Client: The target is a nuclease associated modular domain-containing protein from metagenomes: MGKRLTPAQRERLPKSDFACPARALGAGSYPINDPARVASAKAYYRRKDTKKCKGGKLRICRRAKKFGMLKKDYPGSAGWRKWCK

The starting design is a 69-residue minibinder: QLPPTPAELYDERPQQEFHRNLNYATRQLQRARRTGNRRALSPRARRAMRRVARYLRALDREEEEEEQA

Predicted structure:
Amino acid sequence: MGKRLTPAQRERLPKSDFACPARALGAGSYPINDPARVASAKAYYRRKDTKKCKGGKLRICRRAKKFGMLKKDYPGSAGWRKWCK
Amino acid sequence: QLPPTPAELYDERPQQEFHRNLNYATRQLQRARRTGNRRALSPRARRAMRRVARYLRALDREEEEEEQA
């Protein structure tokens, strides 16, 4: 069984650590609290069949920039720069 | 109790390894940028960077295929 954020862990994350910080059923969607979550958020957010929110892509991209994932020396940063344009 | 989000549901064992490599590689690059010394990158850090690059390249190809569909 893979490790995932527990409900308690999710509740302790600030709203800024979610691309979609709504507090409805998924109190926040697309956690972006670390670089791995940011990459996963992009992978799921870009899919046609996933629920989006206003500003979600922007918040993912801003956090990716904060982690240096768009910089030239980061692996795969060209894809980030293209998606976040 | 709130159900897990889609991103949380993909935390399977292979995804956990990718998460560890990505976080580690990102931390090591941030450290090298702060010091200005890329020679401080260990063999482990270089391996992690290569694995991340391979994975992200595969995702870019999937995106290209979807755009053509």
């Amino acid at each position: 069984m893979g490790k995932r954020l527990t409900p308690a862990q999710r509740e302790r994350l600030p709203k800024s650590d979610f691309a979609c910080p709504a507090r409805a059923l998924g109190a926040g969607s697309y956690p972006i609290n670390d670089p791995a979550r940011v990459a996963s958020a992009k992978a799921y957010y870009r899919r046609k069949d996933t629920k989006k929110c206003k500003g979600g892509k922007l918040r993912i991209c801003r956090r990716a920039k904060k982690f240096g994932m768009l910089k030239k020396d980061y692996p795969g940063s060209a894809g980030w720069r293209k998606w976040c344009k | 109790q709130l159900p897990p989000t889609p991103a949380e549901l993909y935390d399977e064992r292979p995804q956990q390894e990718f998460h560890r490599n990505l976080n580690y590689a990102t931390r090591q690059l941030q450290r090298a940028r702060r010091t200005g010394n890329r020679r401080a990158l260990s063999p482990r850090a270089r391996r992690a960077m290569r694995r991340v690059a391979r994975y992200l390249r595969a995702l870019d190809r999937e995106e290209e295929e979807e755009e053509q569909a």

How does it sit?

Consultant: Binder helix 2 lies across target D34 to A36 and reaches D73 and Y74. Helix 3 covers target P75 and G76 and extends to K42 and R46, while helix 1 touches Y44. All structures and binding effects here come from computation, not experiment.

Client: The first round is H19D/T26L/E63K. H19 touches target A36, T26 hydrogen-bonds to Y74, and E63 forms salt bridges with K42 and R46. Does this variant weaken or strengthen the association?

Consultant: Weakens it, by prediction, leaving no reliable pose. Lysine may be repelled by those positive target residues, but any of the three substitutions could be responsible.

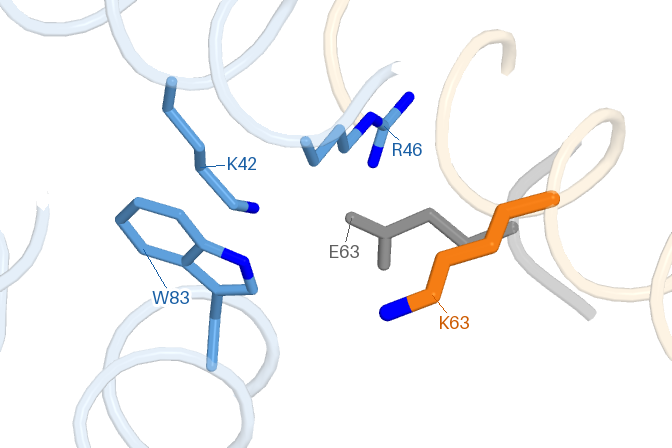
E63K laid onto the earlier pose near target K42, R46 and W83, with the old side chain gray, the new orange and target residues blue. In every panel, a dashed line is a polar contact in that particular model; only those that persist from model to model count as bonds in the text.

Client: A53 grazes target P75. Might you tell me if A53L makes this a weaker binder?

Consultant: Yes, a weaker one in the modelling. Its placement is uncertain, though leucine may be too bulky among its present neighbours.

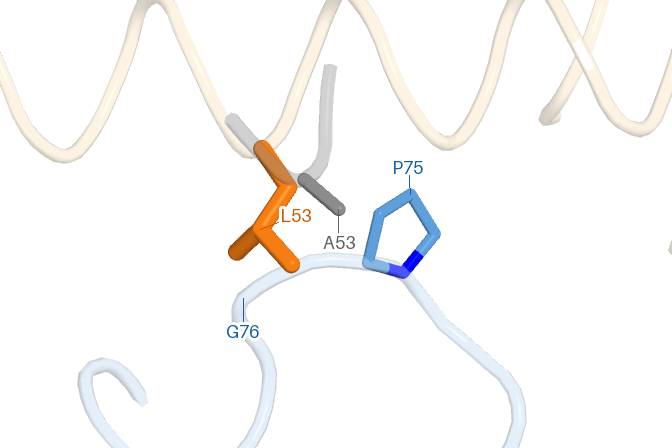
A53L beside target P75 and G76.

Client: What's the verdict on P3H/E8K/N23G? Only N23 has steady contacts, touching target D34 and hydrogen-bonding to the A36 backbone.

Consultant: Unfavourable, with weaker predicted binding and no dependable pose. Glycine lacks the bonding side chain and tends to loosen helices, so N23G is a plausible suspect.

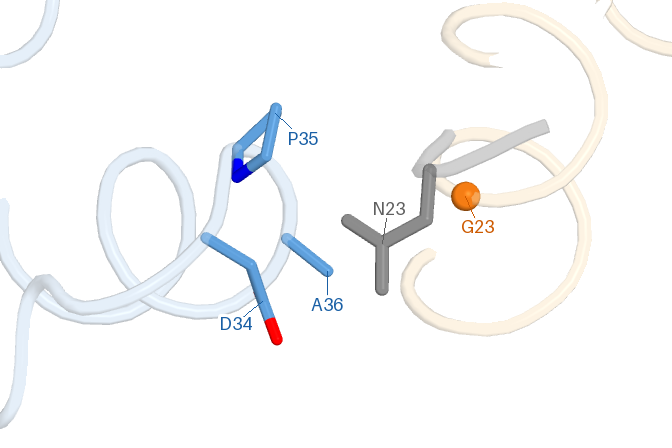
N23G beside target D34, P35 and A36.

Client: Y10 rests on target Y44, Q16 on G2 and K3, and N23 bonds to A36. Does Y10Q/Q16R/N23L weaken or strengthen binding?

Consultant: It is predicted to weaken it. No clear pose emerges. Leucine cannot make asparagine's hydrogen bond, but the other substitutions may also cost contacts.

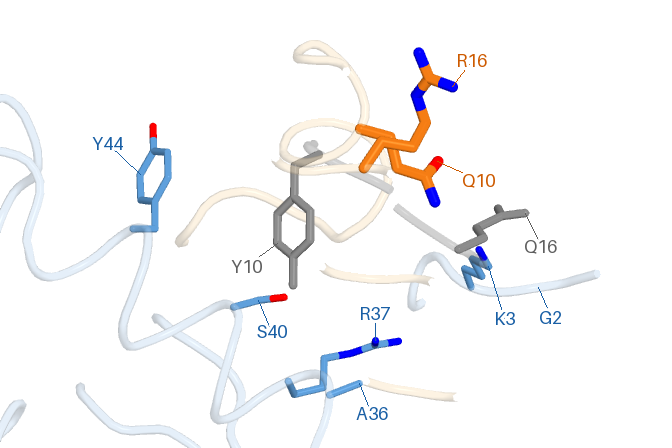
Y10Q and Q16R with target G2, K3 and Y44.

Client: A25 has no steady partner. Does A25V make a weaker binder?

Consultant: Not weaker; predicted stronger, in fact, so this becomes the best design so far. Valine reaches target P75, probably adding a useful nonpolar contact. The pose shifts: binder T26 gains target F67, while binder Q30 loses its bond to that residue.

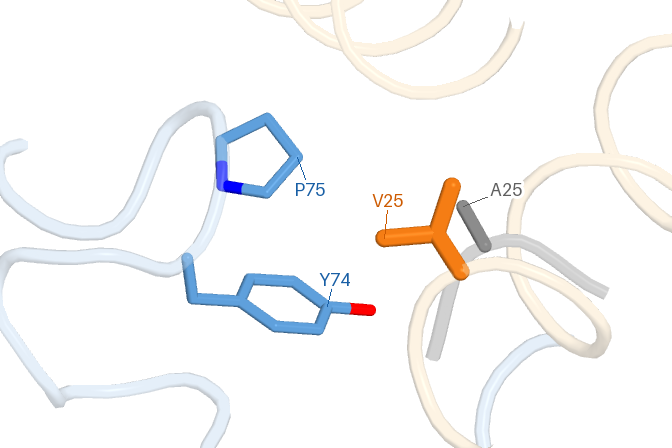
A25V beside target Y74 and P75.

Client: On that background, what's the verdict on N23H? N23 still bonds to the target's A36 backbone.

Consultant: Unfavourable: computed binding weakens, and the pose is unresolved. This substitution stands alone, suggesting that asparagine's compact amide fits where a larger ring does not.

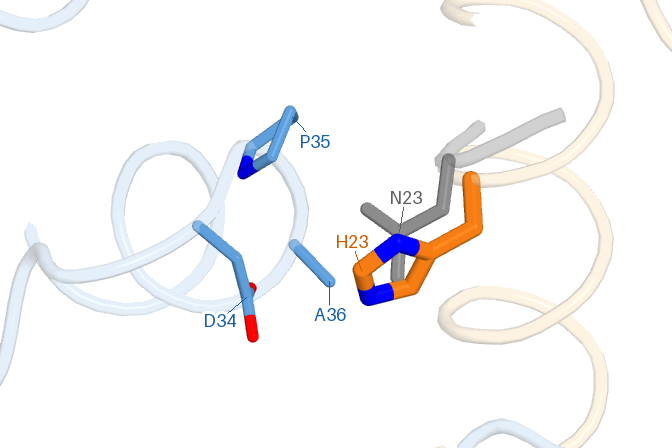
N23H near target D34, P35 and A36.

Client: L29 lies against target D73 and Y74. Does L29G weaken or strengthen the association?

Consultant: Weakens it greatly, the predictions say. There is no trustworthy pose, but glycine probably both uncovers the target's tyrosine and destabilizes helix 2.

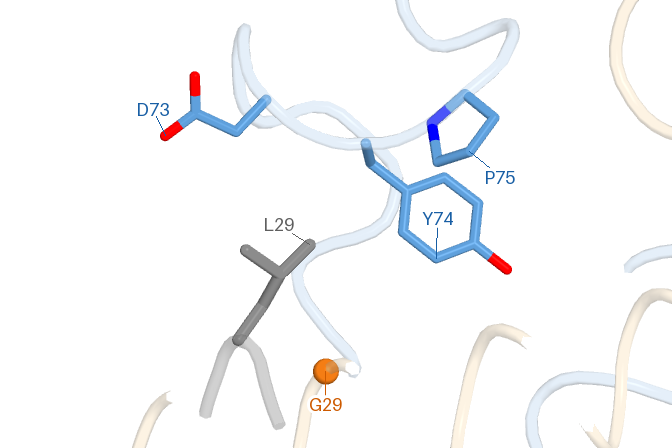
L29G beside target D73, Y74 and P75.

Client: Y10 now lacks a lasting contact. I wonder whether Y10E makes a weaker binder.

Consultant: Not weaker, just equivalent as modelled, and it isn't kept. Glutamate finds no partner either, which may explain the tolerance, although binder R38 loses target D73.

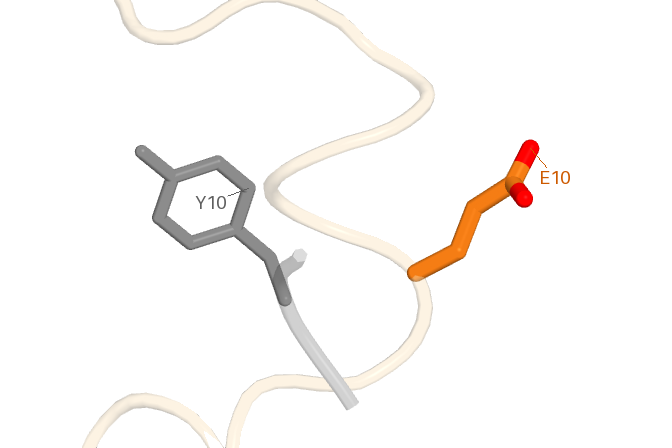
Y10E, with the old binder laid onto the new pose.

Client: What about L2A/L22F/L59M? L2 is unengaged, L22 touches target P35, A36 and Y74, and L59 brushes R46.

Consultant: Neutral. Predicted binding is about unchanged, so none is retained. F22 meets target A36 and A39, while M59 meets A43 and bonds through its backbone to R46. The shifted pose loses binder R38's salt bridge, so gains and losses may cancel.

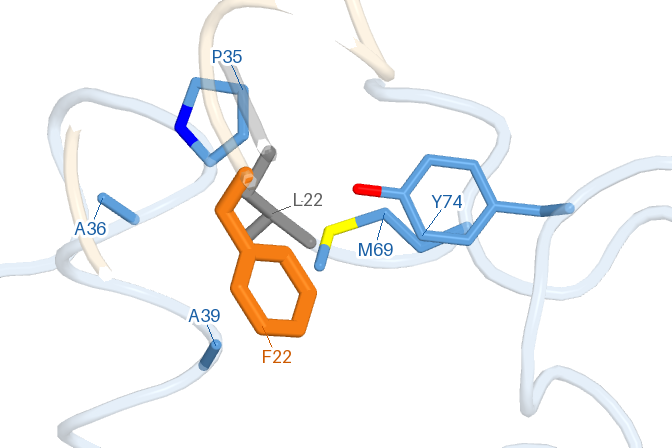
L22F among target P35, A36, A39, M69 and Y74.

Client: P6 touches target Y44, and H19 touches M1 and A36 and bonds to S40. R33 bonds to target G68, touches K71 and pairs with D73. Does P6D/H19W/R33Y weaken or strengthen binding?

Consultant: Weakens it, as computed, with no settled pose. Tyrosine cannot keep the salt bridge and tryptophan may crowd its site, but the effects can't be separated.

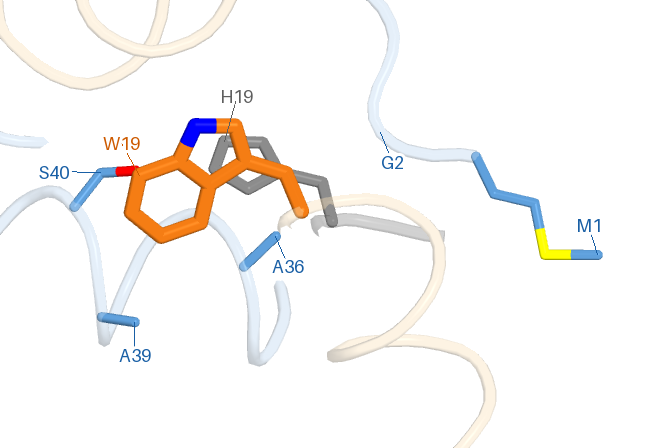
H19W near target M1, A36 and S40.

Client: Does L2M/Q15L/N23T make a weaker binder? Of these, only N23 holds the target, at A36.

Consultant: Yes, a far weaker one by prediction. The pose is uncertain, but threonine may be too short for that backbone bond. Every variant replacing N23 has lost ground, although only N23H isolates the position.

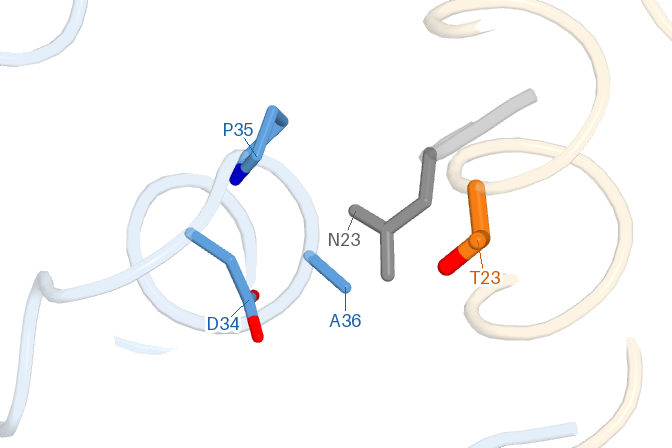
N23T beside target D34, P35 and A36.

Client: And the verdict on L2P, at that unengaged loop position?

Consultant: Neutral for expected binding, and not kept. Proline also stays free of the target, and a new contact between binder L9 and target Y44 brings no evident benefit.

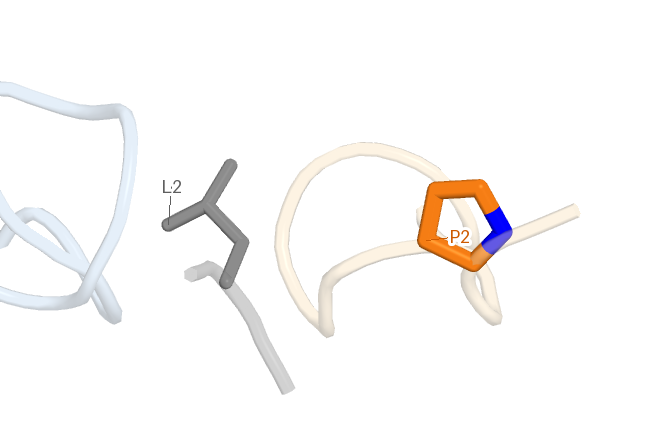
L2P, with the old binder laid onto the new pose.

Client: E63 now leans on target R46 without a salt bridge. Does E63A weaken or strengthen the association?

Consultant: Strengthens it greatly in the predictions, so it joins A25V in the best design so far. Alanine still touches R46. The pose shifts, and binder E8 and E66 gain backbone hydrogen bonds to target R4 and K48 respectively, while binder R38 leaves D73. The smaller side chain may let helix 3 settle better.

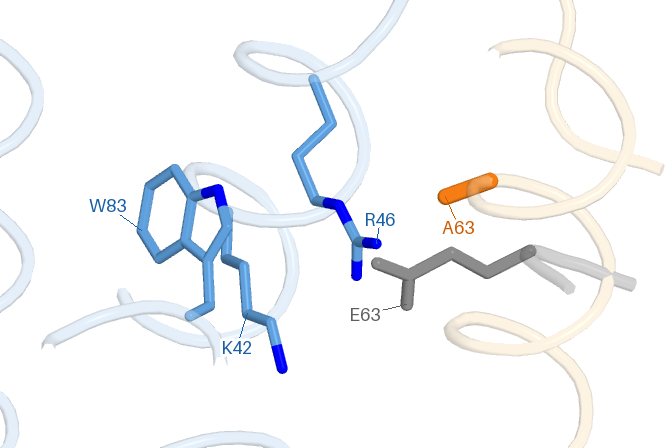
E63A near target K42, R46 and W83.

Client: P14 sits in a loop without steady contacts. Could P14N make this a weaker binder?

Consultant: Not weaker, just equivalent by prediction, so proline stays. Asparagine finds no partner. As the pose moves, binder F18 gains target A39 while binder P6, E8 and Q16 lose contacts, perhaps an even trade.

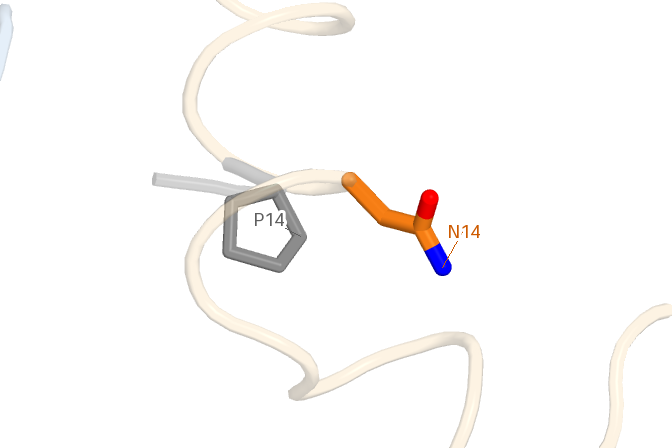
P14N in close-up.

Client: What's the verdict on E17A/R38L/L56Q? E17 and R38 have no steady partners, and L56 skims target A39, Y74, P75 and G76.

Consultant: Favourable: modelled binding improves, and all three carry forward. A17 remains unengaged, L38 touches target D73, and Q56 rests on G76. Either contact could help, but no substitution can take sole credit.

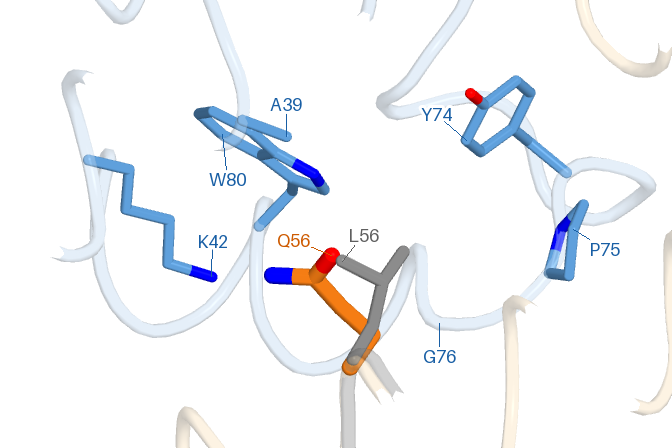
L56Q near target A39, Y74, P75 and G76.

Client: Q16 touches target G2, while E64 and E67 form salt bridges with target K82 and R46 respectively. Does Q16N/E64Q/E67H weaken or strengthen binding?

Consultant: Weakens it sharply, as predicted binding goes. N16 and Q64 lose their partners, while H67 touches target K48 and bonds to the R46 backbone. Even with binder E66 newly pairing with target R47, losing two acids beside this positive surface probably costs too much.

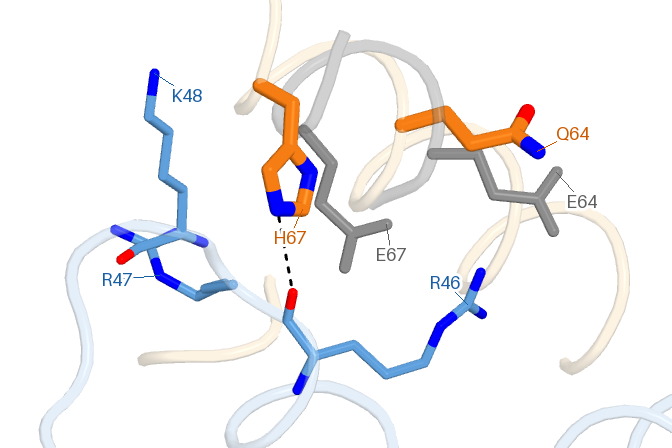
E67H and E64Q with target R46, R47 and K48, the old binder laid onto the new pose.

Client: L22 touches target A36, A53 touches P75, and Q56 touches G76. Might L22Y/A53L/Q56S make a weaker binder?

Consultant: No, a stronger one by prediction, and it becomes the best design so far. Y22 spans target A36, A39 and M69, L53 rests on P75, and S56 only brushes P75 and G76. A53L alone was unfavourable earlier; perhaps the small serine or the intervening pose shifts now make room.

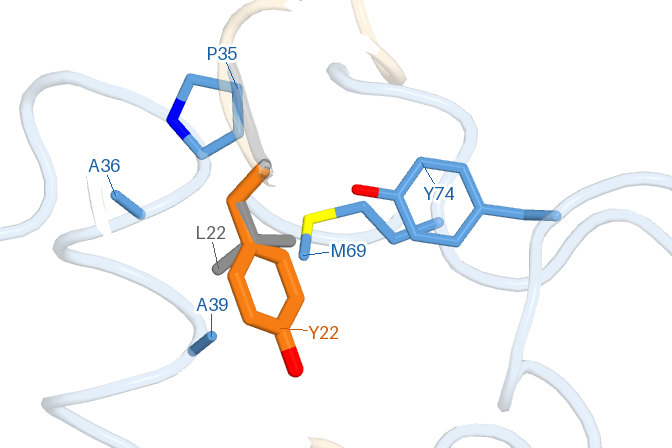
L22Y among target A36, A39 and M69.

Client: What's the verdict on R33L/E64K/E67L? The old residues form salt bridges with target D73, K82 and R46, in that order.

Consultant: Very unfavourable, with much weaker computed binding. The pose shifts and all three bridges vanish. L33 keeps only target K71, K64 has no partner, and L67 grazes K48. Lost charge pairing is the likely cause, though each share is unknown.

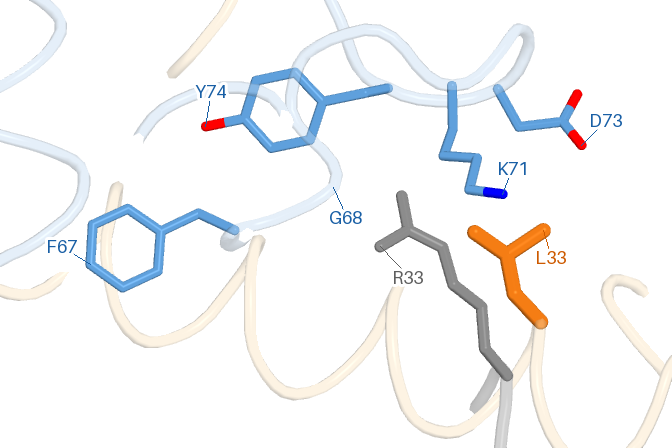
R33L near target G68, K71 and D73.

Client: P3 is unengaged, P6 rests on target Y44, and E12 brushes G2. Does P3R/P6N/E12Q weaken or strengthen the association?

Consultant: Does neither in the modelling, and it isn't kept. R3 and N6 have no steady partners, and Q12 skims target R4. In the shifted pose, a backbone bond from binder D11 to R4 may offset the lost proline contact.

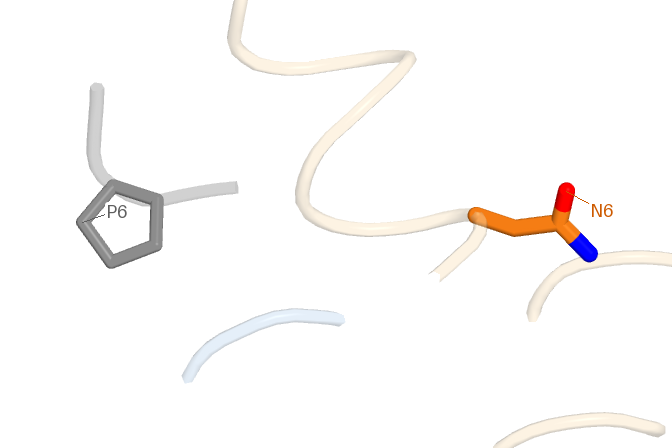
P6N, with the old binder laid onto the new pose.

Client: Which design is best overall?

Consultant: The one carrying E17A/L22Y/A25V/R38L/A53L/L56S/E63A. It has a confidently modelled interface and is predicted to bind far better than the start: QLPPTPAELYDERPQQAFHRNYNYVTRQLQRARRTGNLRALSPRARRAMRRVLRYSRALDREAEEEEQA

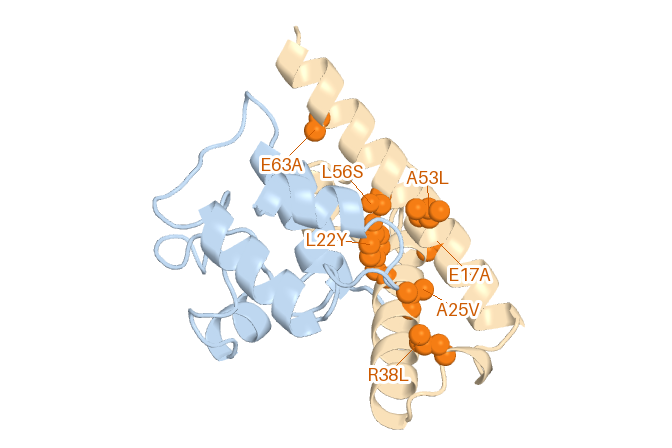
The final complex, with the target pale blue, the binder pale orange and substituted side chains as orange spheres.

Client: So what does this target want from a binder?

Consultant: On helix 2, the predictions favor asparagine at 23 for the target's A36 backbone, and nonpolar V25 and L29 against target D73 to P75. Single substitutions support all three. With less direct evidence, they favor keeping H19, Y22, the T26 hydroxyl for target Y74, and positive R33 for target D73.

On helix 3, nonpolar M49, V52 and L53 cover target P75. The predictions favor a small alanine at 63, flanked by acids at 60, 64 and 67 that pair with target K42, R46 and K82.

They disfavor replacing N23, putting glycine at 29, or removing several salt bridges together. Binder positions 2, 10 and 14 appear more forgiving.